Engineer: A tryptophan stands out among the strands of this site on a putative snRNP Sm-like protein.

The target is: MGDQNRRPFDVLNEAKDGRVLVTLKGYGDEEKQVSGELQAFDKHLNIWLEDARVTGEDGQTDYGQLFVRGDNVLFVSPE

The starting minibinder is: GPPKPETYGFINVNKPISAKKFVKIWKKSEIDYVDLEELDKDILRAMLRGLRRILKKARKLLKEGKASKKDIKEIKKIIKIAKRLIKEIKKLLQ

This is the structural model for those sequences.
């Protein structure tokens, strides 16, 4: 029984109604991170978060809801 | 064309916010760059709900009568954009 592939989609299924941390593929030295309560996602890793925070080079911004485009999702983890 | 934004942010409408901050966060949000035709229906439904919340809050901020002339002008632009996106999403969900 091998280690389950920690595919972002499988992490999202397990995080039902919980908070997730999404790491976005970025250009340059710093990755962008997004956290929030998982509300919806699809097979393309498009993700809808509530009570979300975007953390980047320029600091933090809070949103009531945040839509994350799947194209740039590098990694998803439980928060 | 320019690269698509990584995220689209929706202002937290459940907490007090000034008209000035509402406009500032909307400008950071990049919502008006969204390509609705690439989105799955479940995401479109979630976005529709978020836009309706933004629209309701924008109207409430105008009604409160405390916004500056500059911020009133910006909020009216936000209302127009939100209404357009809501209309487009409803068509895609039909």
């Amino acid at each position: 029984m091998g280690d389950q592939n920690r595919r972002p989609f499988d992490v999202l299924n397990e995080a039902k109604d919980g908070r997730v941390l999404v790491t976005l593929k970025g250009y340059g030295d710093e990755e962008k991170q997004v956290s929030g309560e998982l509300q919806a996602f699809d097979k393309h890793l498009n993700i809808w978060l509530e009570d979300a925070r975007v953390t980047g080079e320029d600091g933090q911004t809070d949103y009531g809801q945040l839509f994350v485009r799947g194209d740039n999702v590098l990694f998803v983890s439980p928060e | 064309g320019p690269p698509k934004p990584e995220t689209y942010g929706f202002i937290n409408v459940n907490k007090p916010i000034s008209a000035k901050k509402f406009v500032k966060i909307w400008k950071k949000s990049e919502i008006d760059y969204v390509d609705l035709e690439e989105l799955d229906k479940d995401i479109l439904r979630a976005m529709l709900r978020g836009l309706r919340r933004i629209l309701k809050k924008a109207r409430k901020l105008l009604k409160e009568g405390k916004a500056s002339k500059k911020d009133i002008k910006e909020i009216k632009k936000i209302i127009k954009i939100a209404k357009r996106l809501i209309k487009e999403i409803k068509k895609l969900l039909q």

Analyst: Every structure and outcome here comes from a computer model, not a measurement. The binder's first strand pairs with the target's sheet, while its second helix covers target Trp48 and Phe67.

Engineer: Each trial changes the binder and is compared with the reference, the best design so far. What about Pro5Lys + Ile54Gln?

Analyst: Loop residue Pro5 hydrogen-bonds through its backbone to target Arg69; helical Ile54 has no steady partner. Predicted binding is stronger, and both changes enter the reference. Lys5 keeps that bond and Gln54 only grazes target Gln65, so contacts don't explain the gain.

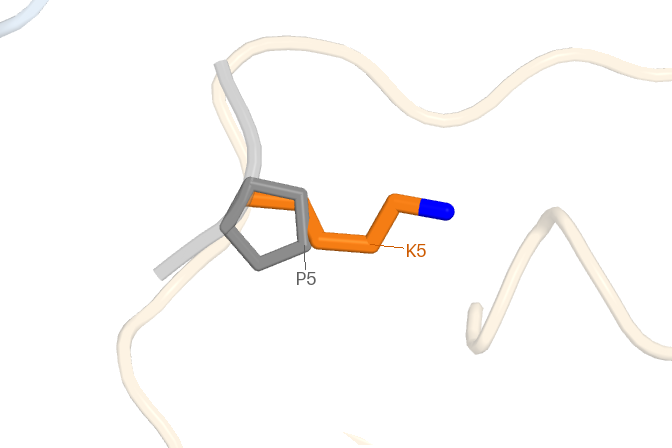
Pro5Lys, with the old side chain gray and the new orange; target residues, blue elsewhere, are too distant to appear. These views use one predicted model apiece and draw its polar contacts as dashes; the text counts only contacts that most of the models share.

Engineer: And Glu6Leu + Phe10Tyr?

Analyst: Loop residue Glu6 forms a salt bridge with target Lys32; strand residue Phe10 rests against target Trp48 and Gln65. Predicted binding is far weaker. Tyr10 retains that packing, but the bridge and backbone bonds to target Arg69 and Gly64 disappear, probably loosening the strand pairing.

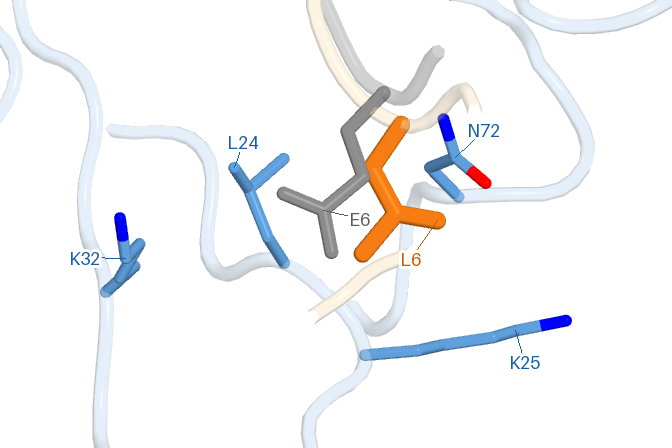
Glu6Leu beside target Lys32 and Asn72.

Engineer: What does Ile43Ala do?

Analyst: Ile43, on the second helix, nestles among target Ala40, Phe41, Asp42, Asn46, Ile47 and Phe67. The variant is much less likely to bind, by the model, which cannot place it reliably. Alanine presumably leaves that pocket underfilled.

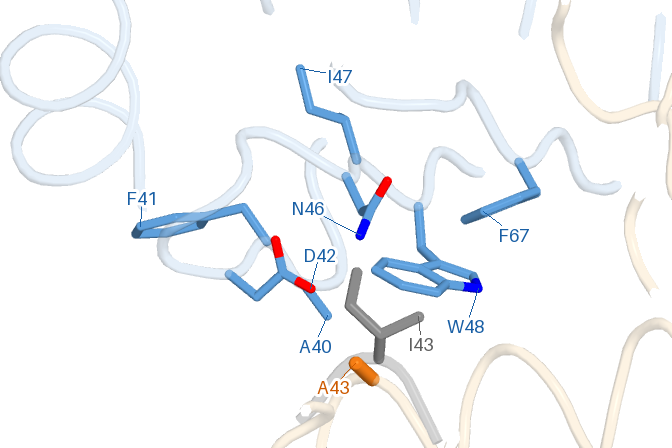
Ile43Ala among target Phe41, Ile47 and Phe67.

Engineer: How about Lys4Tyr + Phe10Gln?

Analyst: Loop residue Lys4 lies against target Arg69 despite their like charges, and Phe10 meets target Trp48 and Gln65. Predicted binding weakens sharply. Tyr4 finds no lasting contact, and Gln10 touches Gln65 but loses its backbone bonds. Lost pairing may outweigh any relief from repulsion.

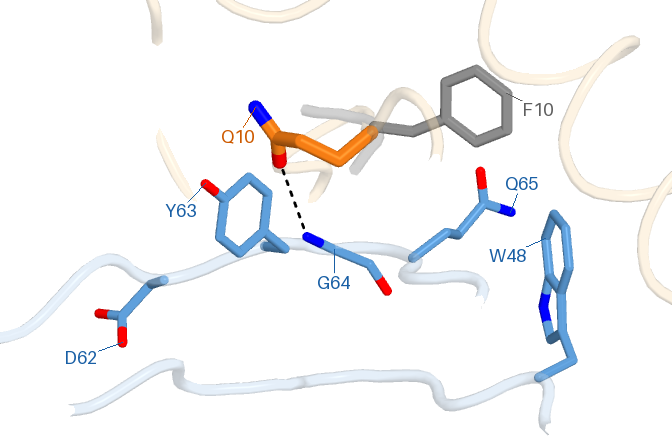
Phe10Gln near target Trp48, Gly64 and Gln65.

Engineer: Lys4Met + Gln54Arg?

Analyst: Lys4 contacts target Arg69, and Gln54 brushes target Gln65. Modelled binding is much weaker. Met4 only skims the target, Arg54 has no steady partner, and binder Glu6 loses its backbone bond to Arg69, suggesting a displaced loop.

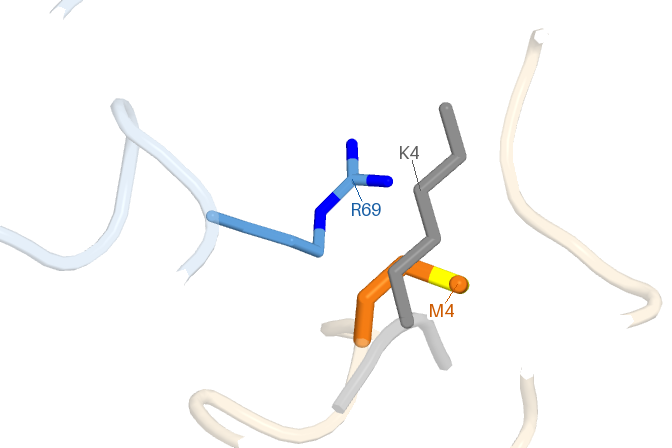
Lys4Met beside target Arg69.

Engineer: What happens with Glu6Asp + Phe10Leu?

Analyst: Glu6 bridges to target Lys32, while Phe10 leans on target Trp48 and Gln65. Predicted binding is far stronger, making this the reference. The shorter Asp6 trades the bridge for a hydrogen bond to target Asn72, and binder Thr7 now bonds to Lys32. Leu10 keeps the backbone pairing without the packing. The loop may fit better, though neither change can be credited alone.

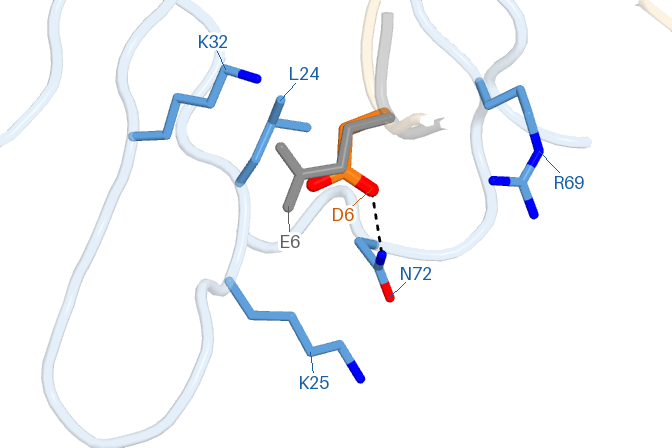
Glu6Asp with target Lys32, Arg69 and Asn72.

Engineer: And Asp6Lys + Lys28Glu?

Analyst: Asp6 bonds to target Asn72 and Arg69; Lys28, on the first helix, grazes target Tyr63. The model makes binding far less likely. Glu28 has no steady contact, and hydrogen bonds from binder positions 5, 6 and 7 are lost. A positive charge plausibly sits poorly near target Lys32 and Arg69.

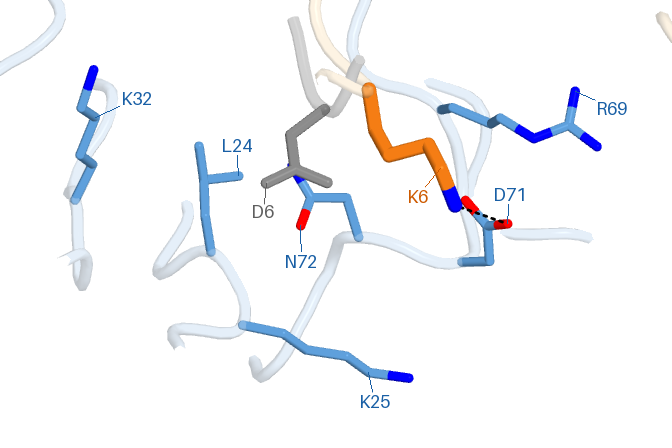
Asp6Lys near target Lys25, Lys32 and Arg69.

Engineer: What about Ile43Arg?

Analyst: Ile43 occupies the pocket beside target Phe41 and Phe67. Predicted binding is far weaker, with no dependable bound arrangement. A long, charged side chain probably cannot settle into this largely nonpolar space.

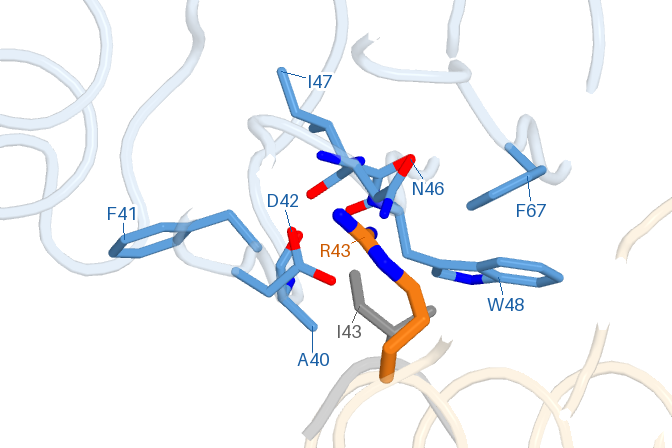
Ile43Arg, overlaid on the reference pose, among target Phe41, Ile47 and Phe67.

Engineer: Thr7Ile + Lys28Glu?

Analyst: Strand residue Thr7 bonds to target Lys32 and touches Leu66; Lys28 skims target Tyr63. Predicted binding is about the same, so the reference stays. Glu28 has no steady partner, while Ile7 meets target Val54 and Val68, perhaps offsetting the lost bond with nonpolar contact.

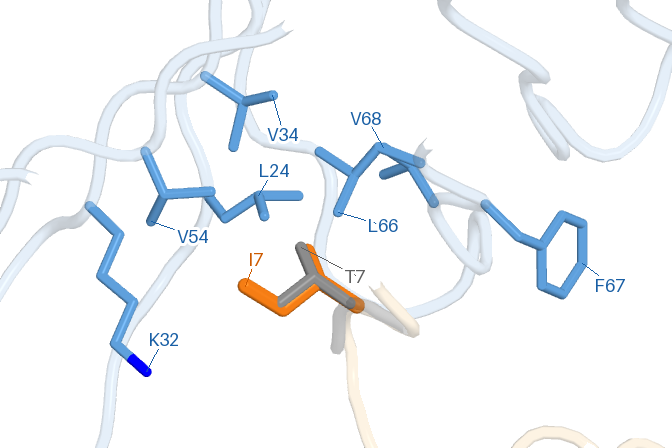
Thr7Ile beside target Lys32, Val54 and Val68.

Engineer: How does Leu39Gly + Asp42Lys fare?

Analyst: Loop residue Leu39 covers target Asn46 and Phe67; the binder's helical Asp42 brushes target Ala40 and Phe41. Computed binding is much weaker. Lys42 rests on Ala40, but Gly39 loses contact, and binder Asp6 and Thr7 lose hydrogen bonds. Glycine may both uncover Phe67 and slacken its loop.

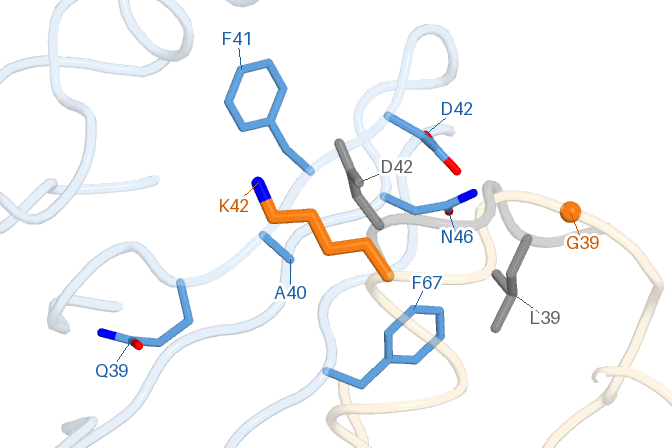
Leu39Gly + Asp42Lys near target Ala40, Asn46 and Phe67.

Engineer: And Ile11Pro?

Analyst: Ile11, just past the strand, lightly touches target Gly64 and Gln65. Predicted binding is stronger, and Pro11 joins the reference. It only grazes Gly64, but binder Ile25, Ile31 and Gly50 gain contacts with target Tyr63, Trp48 and Gln65, respectively. Proline's restricted backbone may help seat the surrounding fold.

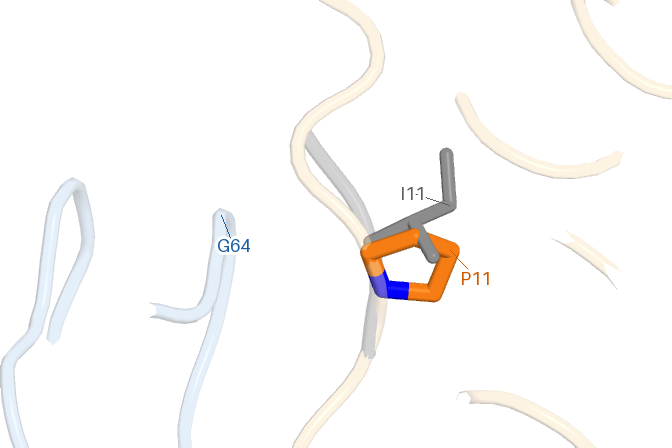
Ile11Pro beside target Gly64.

Engineer: What about Asp6Tyr + Leu10Glu?

Analyst: Asp6 bonds to target Arg69 and Asn72; Leu10 pairs with target Gly64 and Gln65. This variant is less likely to bind, by the model. Glu10 keeps the pairing, but Tyr6 loses both bonds. Despite new contacts elsewhere, the bulky ring may disrupt the loop.

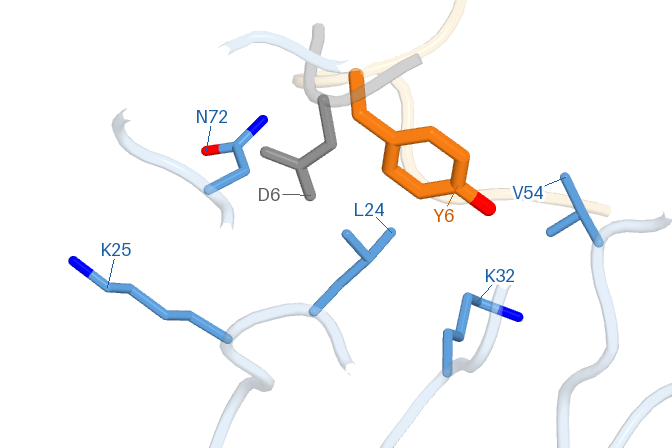
Asp6Tyr near target Lys32 and Asn72.

Engineer: Asp42Met + Met47Tyr?

Analyst: On the binder's second helix, Asp42 skims target Ala40 and Phe41, and Met47 lies against target Trp48. Predicted binding hardly moves, and neither change is kept. Met42 rests on Ala40 and Tyr47 on Trp48, suggesting that another large side chain can cover the tryptophan.

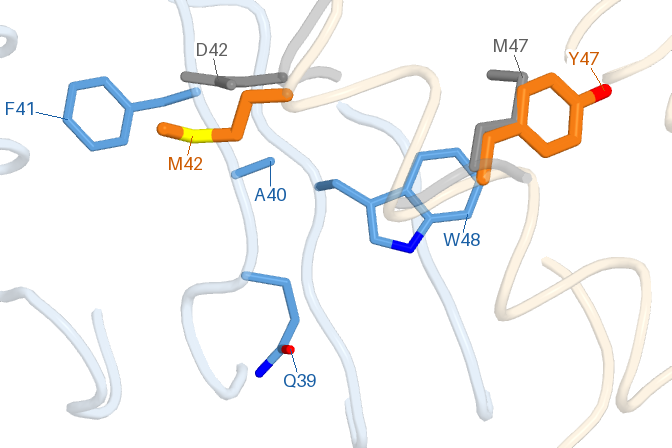
Asp42Met + Met47Tyr with target Ala40 and Trp48.

Engineer: What does Thr7Ile do alone?

Analyst: Thr7 contacts target Lys32 and Leu66. Modelled binding is essentially unchanged, so threonine stays. Ile7 touches target Val54, Leu66 and Val68, apparently an even trade for the hydrogen bond. Lys28Glu therefore looks neutral, which points to Asp6Lys as the cause of their joint loss.

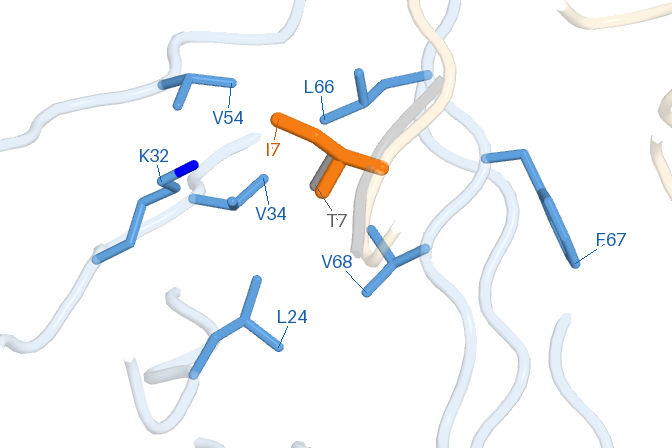
Thr7Ile among target Val54, Leu66 and Val68.

Engineer: And Tyr8Met + Leu10Thr?

Analyst: Strand residue Tyr8 lies against target Phe67 and Arg69; Leu10 pairs with target Gly64 and Gln65. Predicted binding is weaker. Backbone pairing survives and Thr10 adds a hydrogen bond to Gln65, but Met8 loses Arg69 and binder Asp6 shifts from target Asn72 to Lys32. The missing ring may contribute.

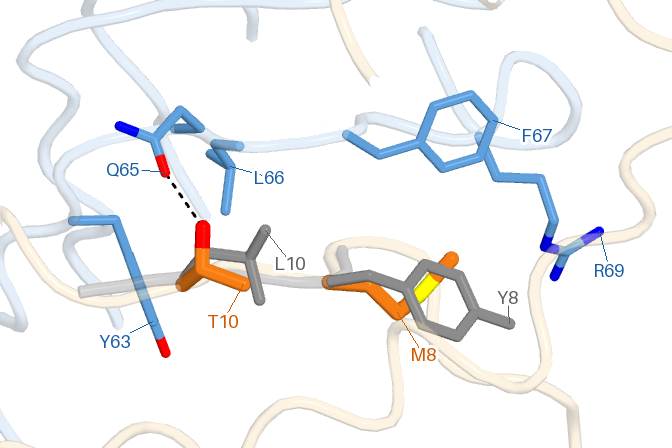
Tyr8Met + Leu10Thr along target Gln65, Phe67 and Arg69.

Engineer: How about Tyr8Glu + Pro11Leu?

Analyst: Tyr8 covers target Phe67 and Arg69, while Pro11 brushes target Gly64. Binding becomes far less likely in the model, and no reliable placement emerges. Lost aromatic packing, a freer loop or both could be responsible.

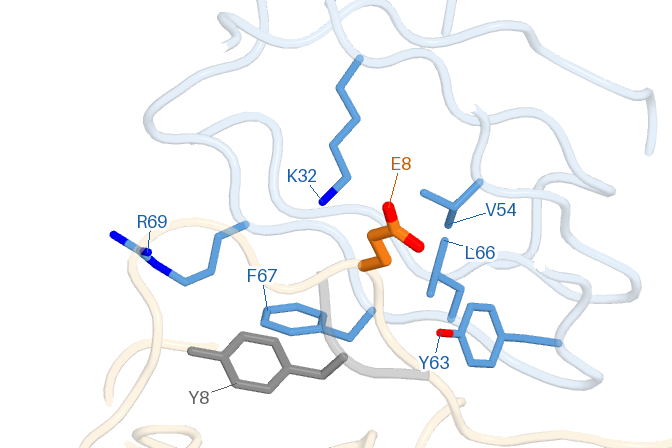
Tyr8Glu, overlaid on the reference pose, near target Phe67 and Arg69.

Engineer: Arg53Ala?

Analyst: Arg53, on the second helix, forms a salt bridge with target Glu50. Predicted binding stays about level, and the reference stands. Ala53 has no lasting contact, so the bridge seems dispensable, as bridges exposed to water often are.

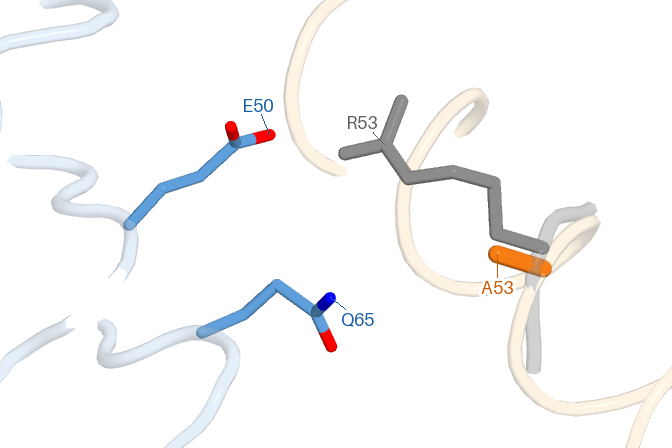
Arg53Ala near target Glu50 and Gln65.

Engineer: What happens with Gly50Ser?

Analyst: Gly50, on the same helix, bonds through its backbone to target Gln65. Computed binding is similar, so glycine remains. Ser50 hydrogen-bonds to target Trp48 and touches Gln65, perhaps just compensating for the original bond.

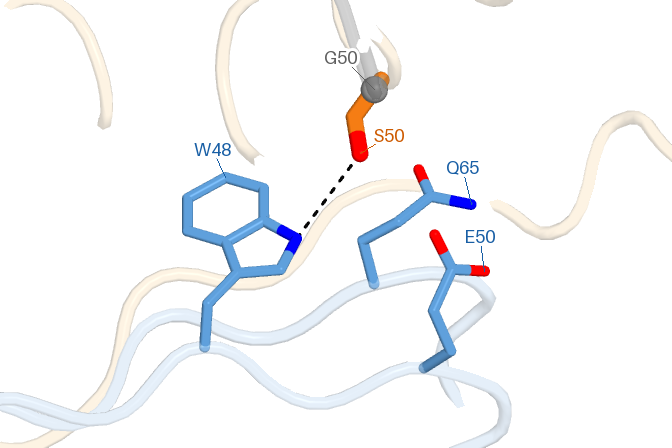
Gly50Ser beside target Trp48 and Gln65.

Engineer: And Ile43Val + Arg53Pro?

Analyst: Ile43 fills the pocket by target Phe67, and Arg53 bridges to target Glu50. Predicted binding is about the same, and neither change is kept. Val43 loses target Asn46 and Ile47 but retains its other partners, so a branched nonpolar residue seems sufficient. Pro53 drops the bridge; the contacts don't explain why a helix tolerates proline here.

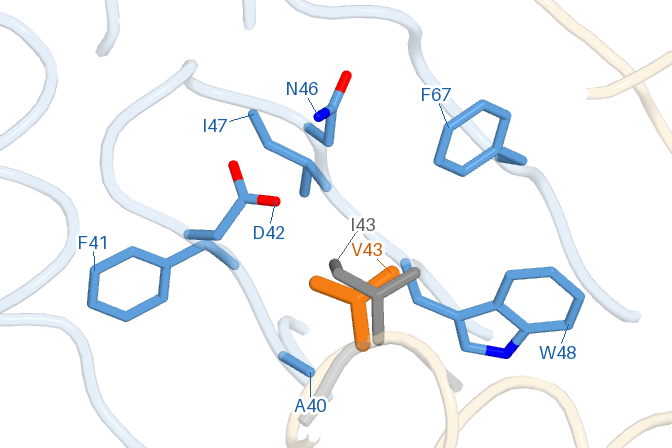
Ile43Val among target Ala40, Phe41 and Phe67.

Engineer: Which design comes out best overall?

Analyst: The one carrying Pro5Lys + Glu6Asp + Phe10Leu + Ile11Pro + Ile54Gln, with a confidently modelled interface and far stronger predicted binding than the start.

Its sequence is: GPPKKDTYGLPNVNKPISAKKFVKIWKKSEIDYVDLEELDKDILRAMLRGLRRQLKKARKLLKEGKASKKDIKEIKKIIKIAKRLIKEIKKLLQ

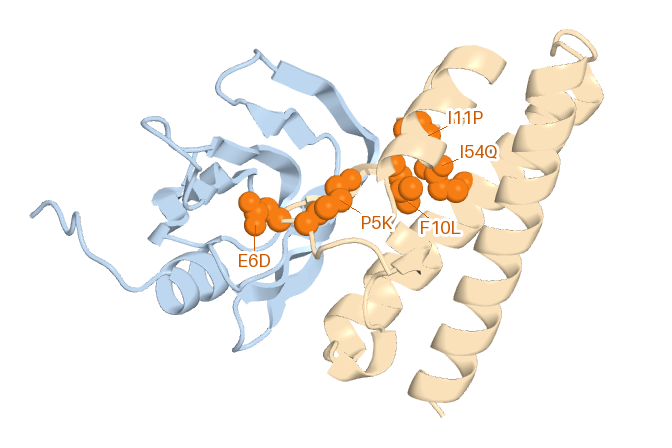
The final complex, with the target pale blue, the binder pale orange and side chains that differ from the start as orange spheres.

Engineer: What does this target want from a binder?

Analyst: The predictions favor a strand and loop paired with target Gly64 through Arg69, plus nonpolar cover over target Trp48 and Phe67. On the binder, single changes support a branched nonpolar side chain at 43 and proline at 11. Paired changes suggest, less certainly, lysine at 4, aspartate at 6, tyrosine at 8, and leucine at 10 and 39. Positions 7, 47, 50 and 53 allow some variety. Avoid alanine or arginine at 43, and be wary of bulky or positive residues at 6, polar ones at 10, glycine at 39 and anything that disturbs the backbone pairing.